This thread follows an antibody Fv, made of a VH and a VL domain, against a translation initiation factor from Bacteroidota, a protein that helps start protein synthesis. Everything here, structures and outcomes alike, was computed by a model that judges how well an interface should bind; nothing was measured at the bench. Residues are numbered sequentially along each chain, not by an antibody scheme.

Target: MSQQKKTGLSSLGGLVFSTNPDAMKEEPEEEISTPEPREQKLRVILDRKQRAGKIVTLVEGFVGQEEDFQALGKKIKTKCGTGGSAKDAVILIQGDYKQKIAAWLIEWGYSKTKAV

Starting design: VH: EVQLVESGAEVKKPGASVKVSCKASGYSTMYQYIHWVRQAPGQRLEWMGWINLFSGSTKYSQKFQDRVTITRDTSASTAYMELSSLRSEDTAIYYCARQEYRDLEDRGLKRALGLAYWGQGTLVTVSS VL: QSALTQPASVSGSPGQSITISCTGTSSNIGRNNFVSWFQQHPGKAPKLMLYDVSKRASGVSSRFSGSKSGNTASLTISGLQAEDEADYYCSSSAGKYTKVFGGGTKLTVL

The two are predicted to dock like this:
């Protein structure tokens, strides 16, 4: 099913974007696939703005299918062994895992990952 | 080059189960959907289901959903199809297959095309 | 899912053109452009010939062409050759990567 209709990309099988997908030339047809890891431009960021001085590590910039985004979030959470979430195209991990997550992402093929 | 290599032929008795493997090799197959398609002798191709090798998500044909289980081993780029409660009608060649992809040149998004890559097929024979 | 309907067999002579039809519903053919065609020789895995109704797979001769009208897709093979003798299957996607196949058509080259 093509896009027109797919504010929030529901007809695209749950594609995940950090911003509006208006850069697409035509409404995507069904069966759009997640970019290969080496084409993803992930950013790993420490965030201290949370209350009580808690530190979280954020992974931003993922593009692709919702199921693949959730799977990446689960992989990172499991590797860290700590709390986290994957929501709204952002993976959140409790604690300071910036350098470790960036290294793991690069090891898993996300070669354009930057720790910011 | 993408290649799909399946496990060898199997002979089973009615009521048993069979598990066929499909190892995907070639460049960057992380977010790939592996399909299973069977063909009884002289019969049509039947789509059985797919698995996303990265997420582990599956989708099954309604005809097979009660007897088929598709799994994967993420560390080996391998999908497995297990068919239970075998009957003589399940004698068939079981193929794994994968779609070709075209770059959309938008943040690396790709569009799936036709099923361009097929395993060599695994003959499963069910006889008493 | 409904299967796609193909004729059981077609035949033609070397040099002629033939057309194989593939009829489905509005949801899997009429409004859907994910139609593919496969060639299968005895004992071999299917080979993708066309995808997206009319696009040729890599290395496929321009003698193979495809079209769609309403709920019917068509594969046309021009300049028939003996090697074209095979079974031909159409397929389409019914959303979320699901697939449905036609019953197959045996092409005989006489």
């Amino acid at each position: 099913m093509s896009q027109q209709k797919k504010t929030g990309l529901s007809s695209l099988g749950g594609l995940v974007f950090s911003t509006n997908p208006d850069a697409m030339k035509e409404e995507p047809e069904e069966e759009i696939s997640t970019p290969e890891p080496r084409e993803q431009k992930l950013r790993v960021i420490l965030d201290r703005k949370q209350r009580a001085g808690k530190i979280v590590t954020l992974v931003e910039g993922f593009v692709g299918q919702e199921e693949d985004f959730q799977a990446l979030g689960k992989k990172i959470k499991t590797k860290c062994g700590t709390g986290g979430s994957a929501k709204d195209a952002v993976i959140l991990i409790q604690g300071d895992y910036k350098q470790k997550i960036a290294a793991w992402l690069i090891e898993w093929g996300y070669s354009k990952t930057k720790a910011v | 080059e993408v290649q799909l290599v399946e496990s060898g032929a199997e002979v089973k008795k009615p009521g048993a189960s069979v598990k066929v493997s499909c190892k995907a090799s070639g460049y960057s197959t992380m977010y790939q959907y592996i399909h299973w398609v069977r063909q009884a002798p002289g019969q049509r191709l039947e789509w059985m289901g797919w698995i996303n090798l990265f997420s582990g998500s599956t989708k099954y044909s309604q005809k097979f959903q009660d007897r088929v289980t598709i799994t994967r081993d993420t560390s080996a780029s391998t999908a497995y199809m297990e068919l239970s409660s075998l009957r003589s009608e399940d004698t068939a060649i079981y193929y794994c297959a994968r779609q070709e992809y075209r770059d959309l040149e938008d943040r690396g998004l790709k569009r799936a095309l036709g099923l361009a890559y097929w395993g060599q097929g695994t003959l499963v024979t069910v006889s008493s | 899912q409904s299967a796609l309907t193909q004729p059981a067999s077609v035949s033609g002579s070397p040099g002629q053109s033939i057309t194989i039809s593939c009829t489905g519903t509005s949801s899997n053919i009429g409004r859907n452009n994910f139609v593919s065609w496969f060639q299968q020789h005895p004992g071999k895995a299917p080979k993708l010939m066309l995808y997206d109704v009319s696009k040729r797979a890599s290395g496929v001769s321009s003698r193979f062409s495809g079209s769609k009208s309403g709920n019917t897709a068509s594969l046309t093979i021009s300049g028939l050759q003996a090697e074209d003798e095979a079974d031909y299957y159409c397929s389409s996607s019914a959303g979320k990567y699901t697939k449905v196949f036609g019953g197959g058509t045996k092409l005989t080259v006489l």

In the starting model, the antibody sat on an exposed, largely acidic loop of the target, running from about Glu29 to Pro37, and on the nearby helix carrying Glu67 and Asp68. VH did most of the work. Tyr31 in CDR-H1 lay against target Thr34 to Pro37 and Asp68 and hydrogen-bonded to Tyr110. CDR-H2 met the helix through Asn52, Phe54 and Ser55. In CDR-H3, Leu104 and Leu109 covered greasy target residues such as Ile32, while Lys110 formed a salt bridge with target Glu39. VL gathered around target Glu31, using Phe34, Ser93, Tyr97 and Lys99.

Each candidate below carried two or three replacements and was compared with the parent sequence, meaning the best design up to that point.

## Candidate 1: VH 27, 28 and 109

This candidate had tryptophan in place of Tyr27, asparagine in place of Ser28 and isoleucine in place of Leu109, all in VH. It came out far behind in the prediction, so the parent sequence stayed unchanged.

In the parent, Tyr27 hydrogen-bonded to target Arg38, and Ser28 only grazed Glu36. Leu109 was the most buried of the three, resting on target Phe17, Ile32, Pro35 and Val63. The model could not place the new version reliably, so there are no new contacts to compare. Isoleucine is as greasy as leucine but shaped differently, which may matter in a snug spot, though the three replacements can't be separated.

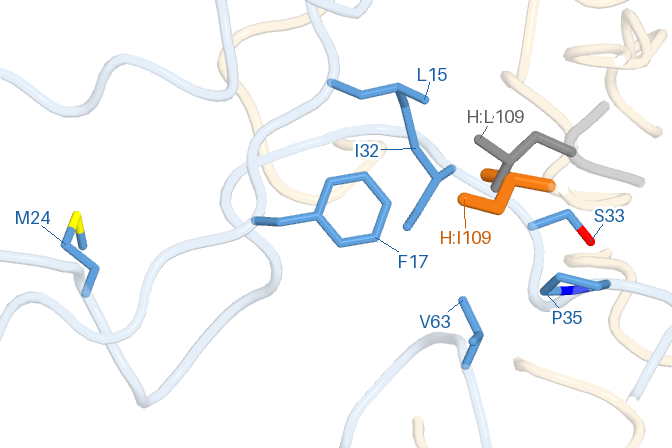
VH Leu109 (gray) and its isoleucine replacement (orange), with target residues including Phe17, Ile32, Pro35 and Val63 in blue. Only one of the repeated predictions is pictured each time, with dashes for its possible hydrogen bonds; the discussion ignores those that don't recur across predictions.

## Candidate 2: VH 110, VL 93 and 97

Here leucine stood in place of VH Lys110, valine in place of VL Ser93 and arginine in place of VL Tyr97. The modelled interaction got much weaker, and none of the three was kept.

Lys110 had paired its positive charge with target Glu39, and its backbone bonded with that of Ser33. On VL, Ser93 hydrogen-bonded to target Glu31, while Tyr97 packed on Glu31 and bonded to the backbone of Ile32. Again the model gave no dependable placement. Leucine cannot form a salt bridge and valine cannot offer a side-chain hydrogen bond, so lost polar contacts are a plausible cause. Arginine's charge should have suited Glu31, so charge alone doesn't account for the result.

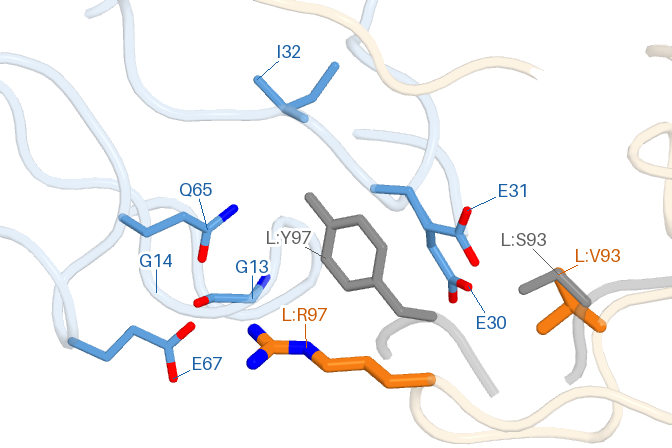
VL Tyr97 to arginine and Ser93 to valine, with the variant laid onto the earlier design's pose and target residues including Glu31, Ile32 and Gln65 shown.

## Candidate 3: VH 33 and 109

The replacements were aspartate in place of VH Tyr33 and valine in place of VH Leu109. Together they were predicted to be deleterious, and the parent sequence carried on.

Tyr33 had hydrogen-bonded to target Glu67; Asp33 bonded to Gln65 instead, as the whole pose shifted. Val109 still rested on target Ile32 and Val63 but no longer reached Phe17 or Pro35. A negative side chain beside the acidic Glu67 and Asp68 is probably unwelcome, and valine is simply smaller than leucine. Either change could have done the harm.

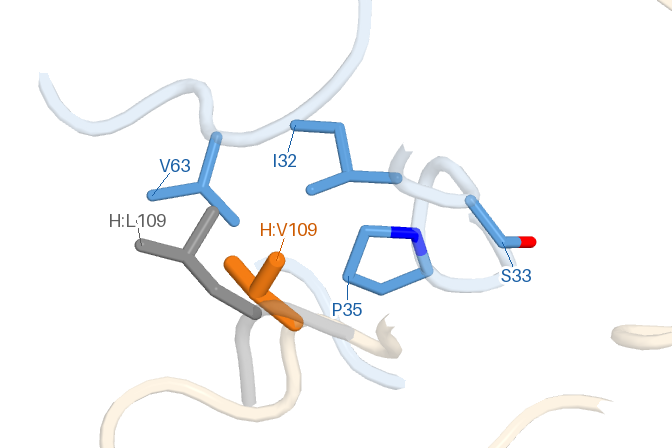
VH Leu109 to valine, with the old binder laid onto the new pose and target Ile32, Ser33, Pro35 and Val63 shown.

## Candidate 4: VH 106 and 108

Glutamate in place of VH Asp106 was combined with lysine in place of VH Gly108. The pair fell far behind the parent sequence, which was retained.

The old contacts give little warning of this. Asp106 had no steady partner on the target, and Gly108 only brushed Pro35 and Glu39. The model lost confidence in the placement, so the contacts don't explain the drop. One possibility is that a long lysine fits poorly where glycine had no side chain at all.

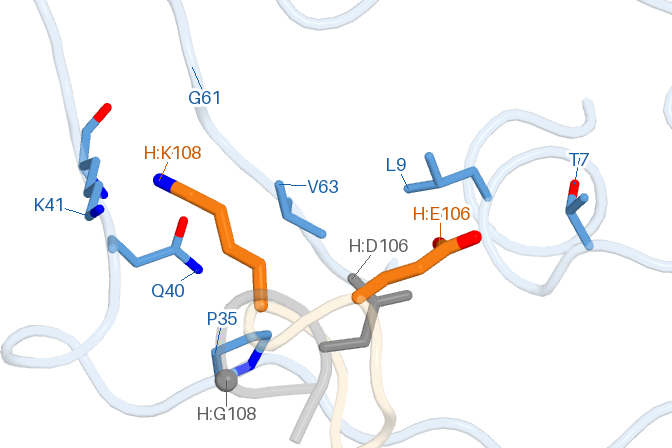
VH Gly108 to lysine and Asp106 to glutamate, with target residues including Pro35, Gln40 and Val63 shown.

## Candidate 5: VH 104 and VL 34

This one had tryptophan in place of VH Leu104 and arginine in place of VL Phe34. It came out ahead in the prediction, and both replacements entered the parent sequence.

Trp104 kept the packing on target Ile32 that Leu104 had provided. Phe34 had lain against target Glu29, Glu30 and Glu31; Arg34 packed on Glu29 and hydrogen-bonded to its backbone. A positive side chain is a natural match for three glutamates in a row, which probably helped. Nearby, VH Arg111 now packed on Glu30, and VL Tyr97 gained a hydrogen bond to Gln65. The tryptophan's own share can't be read from this pair.

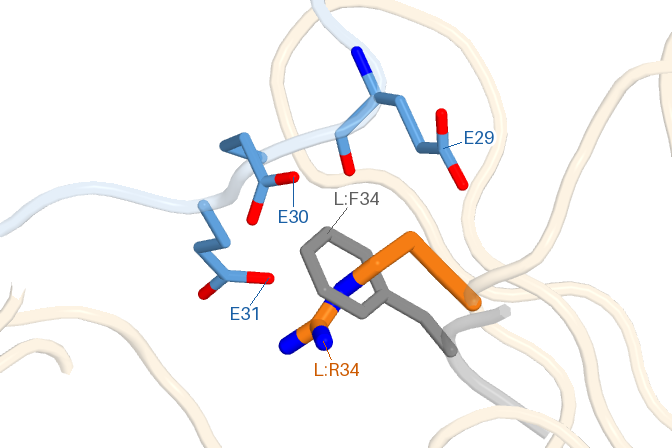
VL Phe34 to arginine, beside target Glu29, Glu30 and Glu31.

## Candidate 6: VH 31 and 55

Lysine in place of VH Tyr31 was tried with phenylalanine in place of VH Ser55. The modelled interaction got weaker, and the parent sequence was left alone.

Tyr31 had been a broad contact, packing from target Thr34 to Pro37 and on Asp68, with a hydrogen bond to Tyr110. Lys31 held nothing steadily. Ser55 had touched only Glu67, whereas Phe55 spread over Thr34, Pro37, Phe62, Asp68 and Tyr110. The pose shifted as well. The likeliest reading is that the aromatic gain at 55 did not repay the loss at 31.

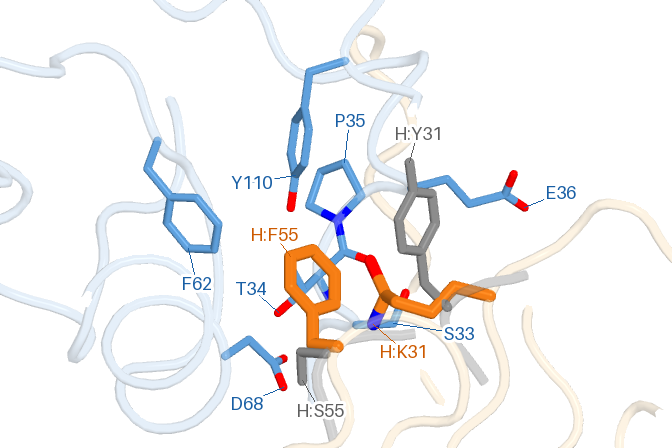
VH Tyr31 to lysine and Ser55 to phenylalanine, with the old binder laid onto the new pose and target residues including Thr34, Phe62, Asp68 and Tyr110 shown.

## Candidate 7: VH 55 and VL 97

Tyrosine took the place of VH Ser55, and phenylalanine took the place of VL Tyr97. The pair was predicted to be beneficial and became part of the parent sequence.

Tyr55 packed on target Thr34, Phe62, Asp68 and Ala71 and hydrogen-bonded to Tyr110, far more than Ser55 had managed with Glu67. Phe97 gave up the tyrosine's side-chain bonds to Gln65 and the backbone of Ile32, but it packed on Glu31, Ile32, Ser33 and Gln65, and its backbone bonded to Glu31. Tyr55 offers both a greasy ring and a polar hydroxyl, which seems to suit this mixed surface. VH Tyr31 lost some packing in the shifted pose, while Tyr33 gained hydrogen bonds to Thr34.

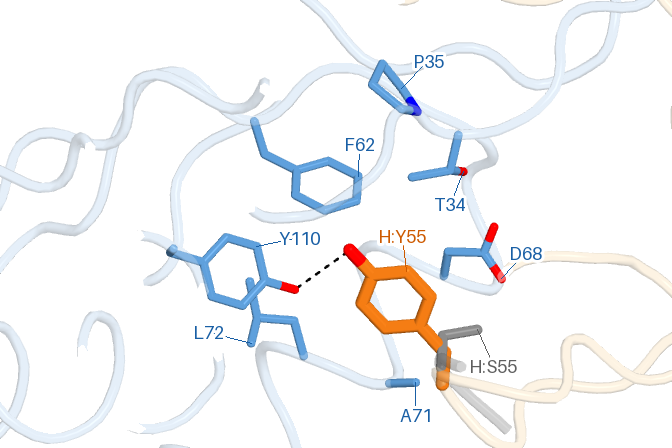
VH Ser55 to tyrosine, with the old binder laid onto the new pose and target residues including Thr34, Phe62, Asp68 and Tyr110 shown.

## Candidate 8: VH 53, 55 and 108

The three VH replacements were methionine in place of Leu53, serine in place of Tyr55 and lysine in place of Gly108. This candidate ranked far behind, and the parent sequence did not change.

Position 53 had no steady target contact before or after. Ser55 fell back to packing on target Glu67, giving up Phe62, Asp68, Ala71 and the bond to Tyr110. Lys108 merely skimmed Pro35 and Val63. Losing the large aromatic side chain at 55 is a likely part of the cost, but the lysine may have contributed too.

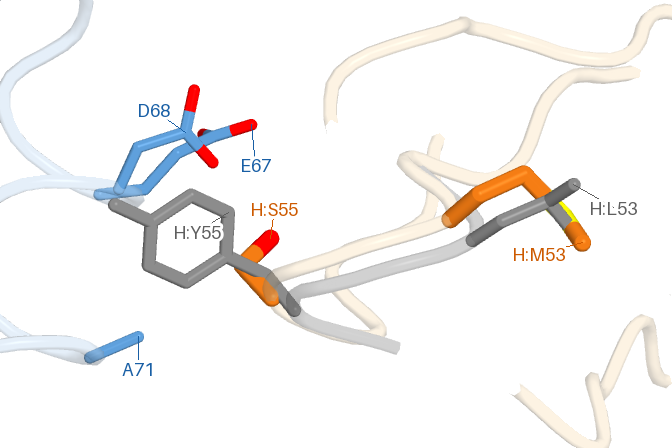
VH Tyr55 to serine and Leu53 to methionine, with the old binder laid onto the new pose and target Glu67, Asp68 and Ala71 shown.

## Candidate 9: VH 55 and 101

Leucine in place of VH Tyr55 was paired with arginine in place of VH Tyr101. The prediction was neutral, about level with the parent sequence, which was kept.

Leu55 packed only on target Asp68, a clear retreat from Tyr55's reach. Arg101 held on to Ser33, as Tyr101 had, and added a salt bridge with Glu36. The new charge pairing may have offset the contacts lost at 55, but the pair doesn't prove it.

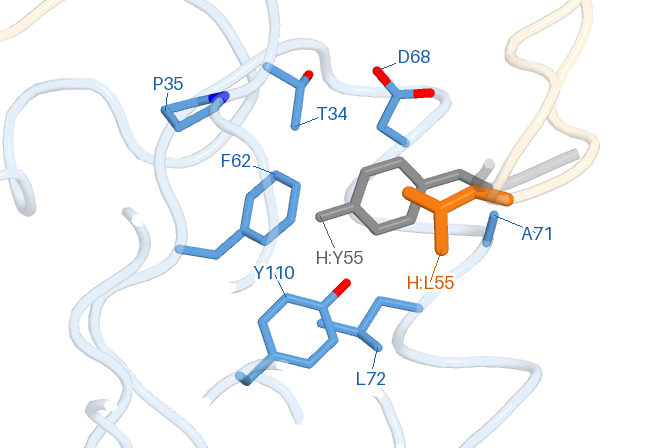
VH Tyr55 to leucine, with target residues including Thr34, Phe62, Asp68 and Tyr110 shown.

## Candidate 10: VH 55 and 104

This candidate had serine in place of VH Tyr55 and leucine in place of VH Trp104. It was predicted to be deleterious, and neither replacement was adopted.

Ser55 kept a hydrogen bond and some packing on target Asp68 but lost Thr34, Phe62, Ala71 and Tyr110. Leu104 still touched Ile32 but no longer Glu30, which Trp104 had also covered. Both new side chains are smaller, and the lost surface probably explains the decline. A new salt bridge from VL Lys99 to Glu31 didn't rescue it.

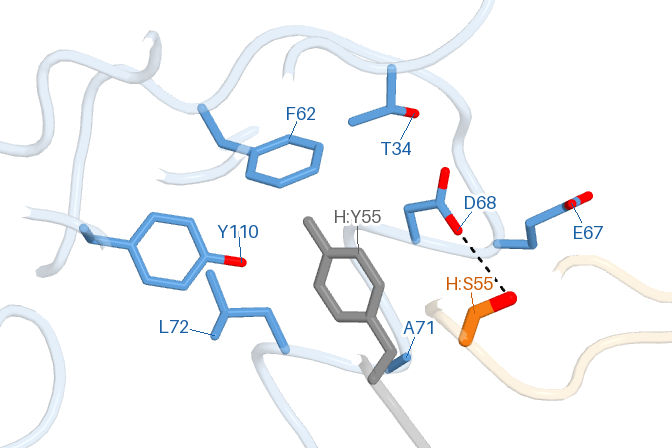
VH Tyr55 to serine, with target residues including Thr34, Phe62, Asp68 and Tyr110 shown.

## Candidate 11: VH 58 and VL 97

Serine replaced VH Thr58, and valine replaced VL Phe97. The candidate came out behind, leaving the parent sequence in place.

Position 58 just grazed target Glu67 in both versions. Phe97 had packed on Glu31, Ile32, Ser33 and Gln65, with a backbone bond to Glu31; Val97 only brushed Gln65. The small valine probably could not cover the same area. VL Arg34 also lost its bonds to the backbones of Pro28 and Glu29 as the pose moved.

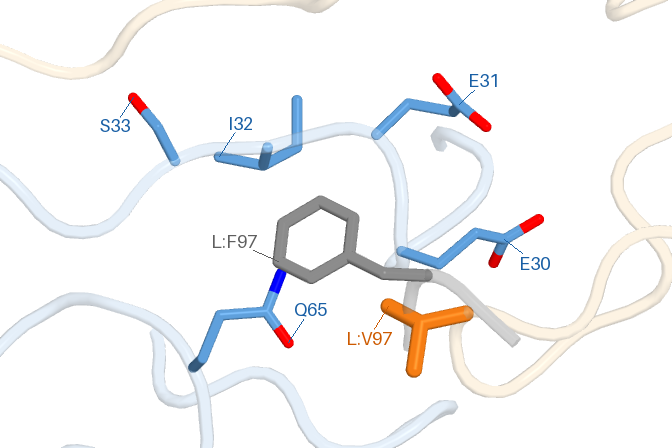
VL Phe97 to valine, with target Glu30, Glu31, Ile32, Ser33 and Gln65 shown.

## Candidate 12: VH 54 and VL 93

Tyrosine in place of VH Phe54 was combined with glycine in place of VL Ser93. The modelled strength barely moved, and the parent sequence remained.

Phe54 had packed on target Pro37. Tyr54 did the same while adding packing and a hydrogen bond at Glu36. Gly93 lost the serine's hydrogen bond to Glu31. A gain on one side and a loss on the other could have cancelled out.

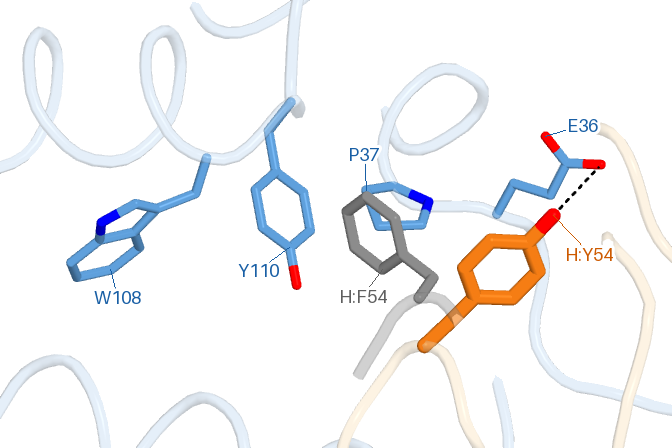
VH Phe54 to tyrosine, with target Glu36, Pro37, Trp108 and Tyr110 shown.

## Candidate 13: VL 31 and 95

Both replacements were in VL, with leucine in place of Arg31 and leucine in place of Gly95. They were predicted to be neutral together and were not carried forward.

Arg31 had only skimmed target Glu29, and Leu31 had no steady contact. Gly95 had made a backbone hydrogen bond to Glu31, which Leu95 lost. VH Tyr55 meanwhile gained packing on Pro37 and a bond to the backbone of Pro35, which may have compensated.

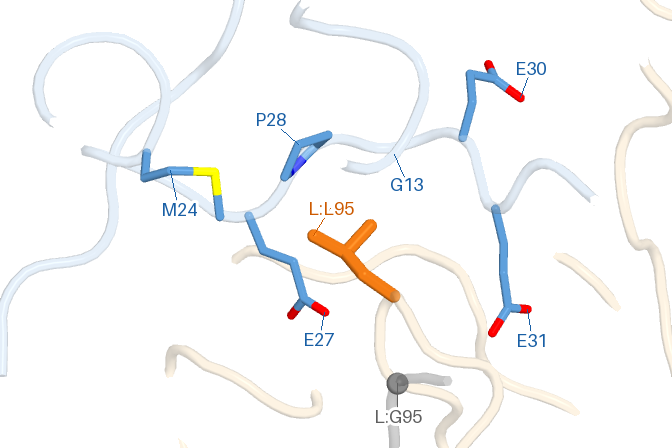
VL Gly95 to leucine, with target residues including Pro28, Glu30 and Glu31 shown.

## Candidate 14: VH 104 and VL 97

Alanine stood in place of VH Trp104 and tyrosine in place of VL Phe97. The modelled interaction weakened, and the parent sequence was kept.

Trp104 had packed on target Glu30 and Ile32; Ala104 reached nothing steadily, as expected for so small a side chain. Tyr97 packed on Glu31 and Gln65 but lost Ile32, Ser33 and the backbone bond to Glu31. Either loss could account for the result.

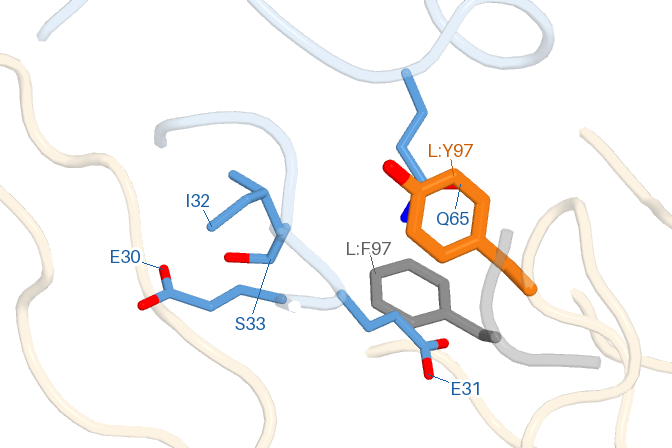
VL Phe97 to tyrosine, with target Glu30, Glu31, Ile32, Ser33 and Gln65 shown.

## Candidate 15: VH 30 and 108, VL 94

The replacements were isoleucine in place of VH Met30, histidine in place of VH Gly108 and valine in place of VL Ala94. This trio came out ahead and became the new parent sequence.

None of the three made more than slight contact with the target, before or after. The changes appeared elsewhere: VH Gln32 bonded to the backbone of Thr34, Phe54 packed on Glu36 and Tyr55 bonded to the backbone of Pro35, while Tyr31 lost its packing on Glu36 and Pro37. The direct contacts don't explain the gain, and it can't be assigned to any one replacement.

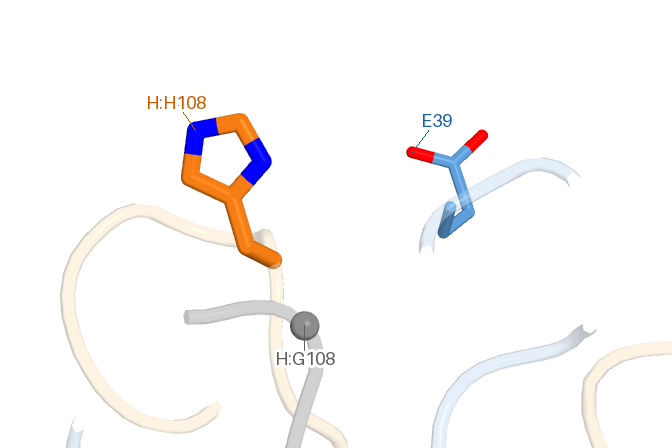
VH Gly108 to histidine, with target Glu39 shown.

## The final design and what this target wants

The design from candidate 15 was the overall best, predicted to be far stronger than the start, with a confidently modelled interface.

Final design: VH: EVQLVESGAEVKKPGASVKVSCKASGYSTIYQYIHWVRQAPGQRLEWMGWINLFYGSTKYSQKFQDRVTITRDTSASTAYMELSSLRSEDTAIYYCARQEYRDWEDRHLKRALGLAYWGQGTLVTVSS VL: QSALTQPASVSGSPGQSITISCTGTSSNIGRNNRVSWFQQHPGKAPKLMLYDVSKRASGVSSRFSGSKSGNTASLTISGLQAEDEADYYCSSSVGKFTKVFGGGTKLTVL

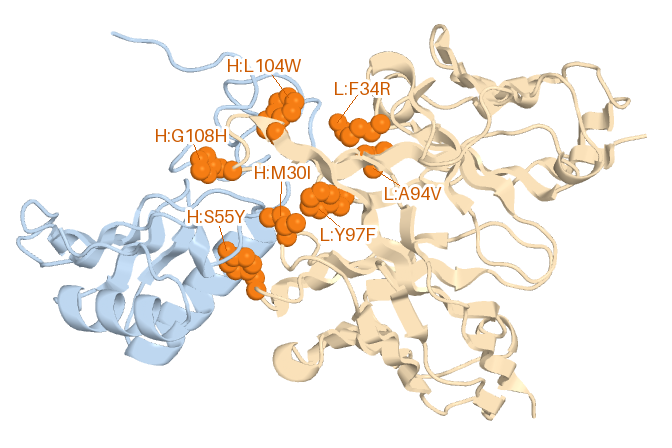
The whole final complex, with the target in pale blue, the binder in pale orange and the side chains that differ from the start as orange spheres.

The predictions favor an antibody that answers two features of this target: the acidic run from Glu29 to Glu31, and the mixed greasy and polar surface formed by Ile32 to Pro37, Phe62, Asp68 and Tyr110.

For the second surface, VH 55 seems to want a large aromatic side chain with a hydroxyl. Tyrosine arrived in a winning pair, and both returns to serine fell behind, though always with other changes. Leucine broke even only alongside a new arginine at 101. Phenylalanine made broad contacts but was tested only with the loss of Tyr31. VH 104 favors tryptophan over leucine or alanine, and VH 109 favors leucine over isoleucine or valine, again judged from combinations.

Around the glutamates, positive charge looks useful at VL 34, where arginine was tried once, and probably at VH 110, where lysine was lost only in a failed trio. Charge is not a cure-all: arginine at VL 97 was part of that same failure. There the predictions favor phenylalanine, with valine and tyrosine both behind in their pairs.

The things to avoid are small side chains at VH 55, VH 104 and VL 97, and an acidic one at VH 33, near Glu67 and Asp68. Lysine at VH 108 also looks risky, since both candidates carrying it fell far behind, while histidine there belonged to a winning trio. VH 54, VL 31, VL 93 and VL 95 appear more forgiving, although neutral pairs can hide a gain and a loss that cancel.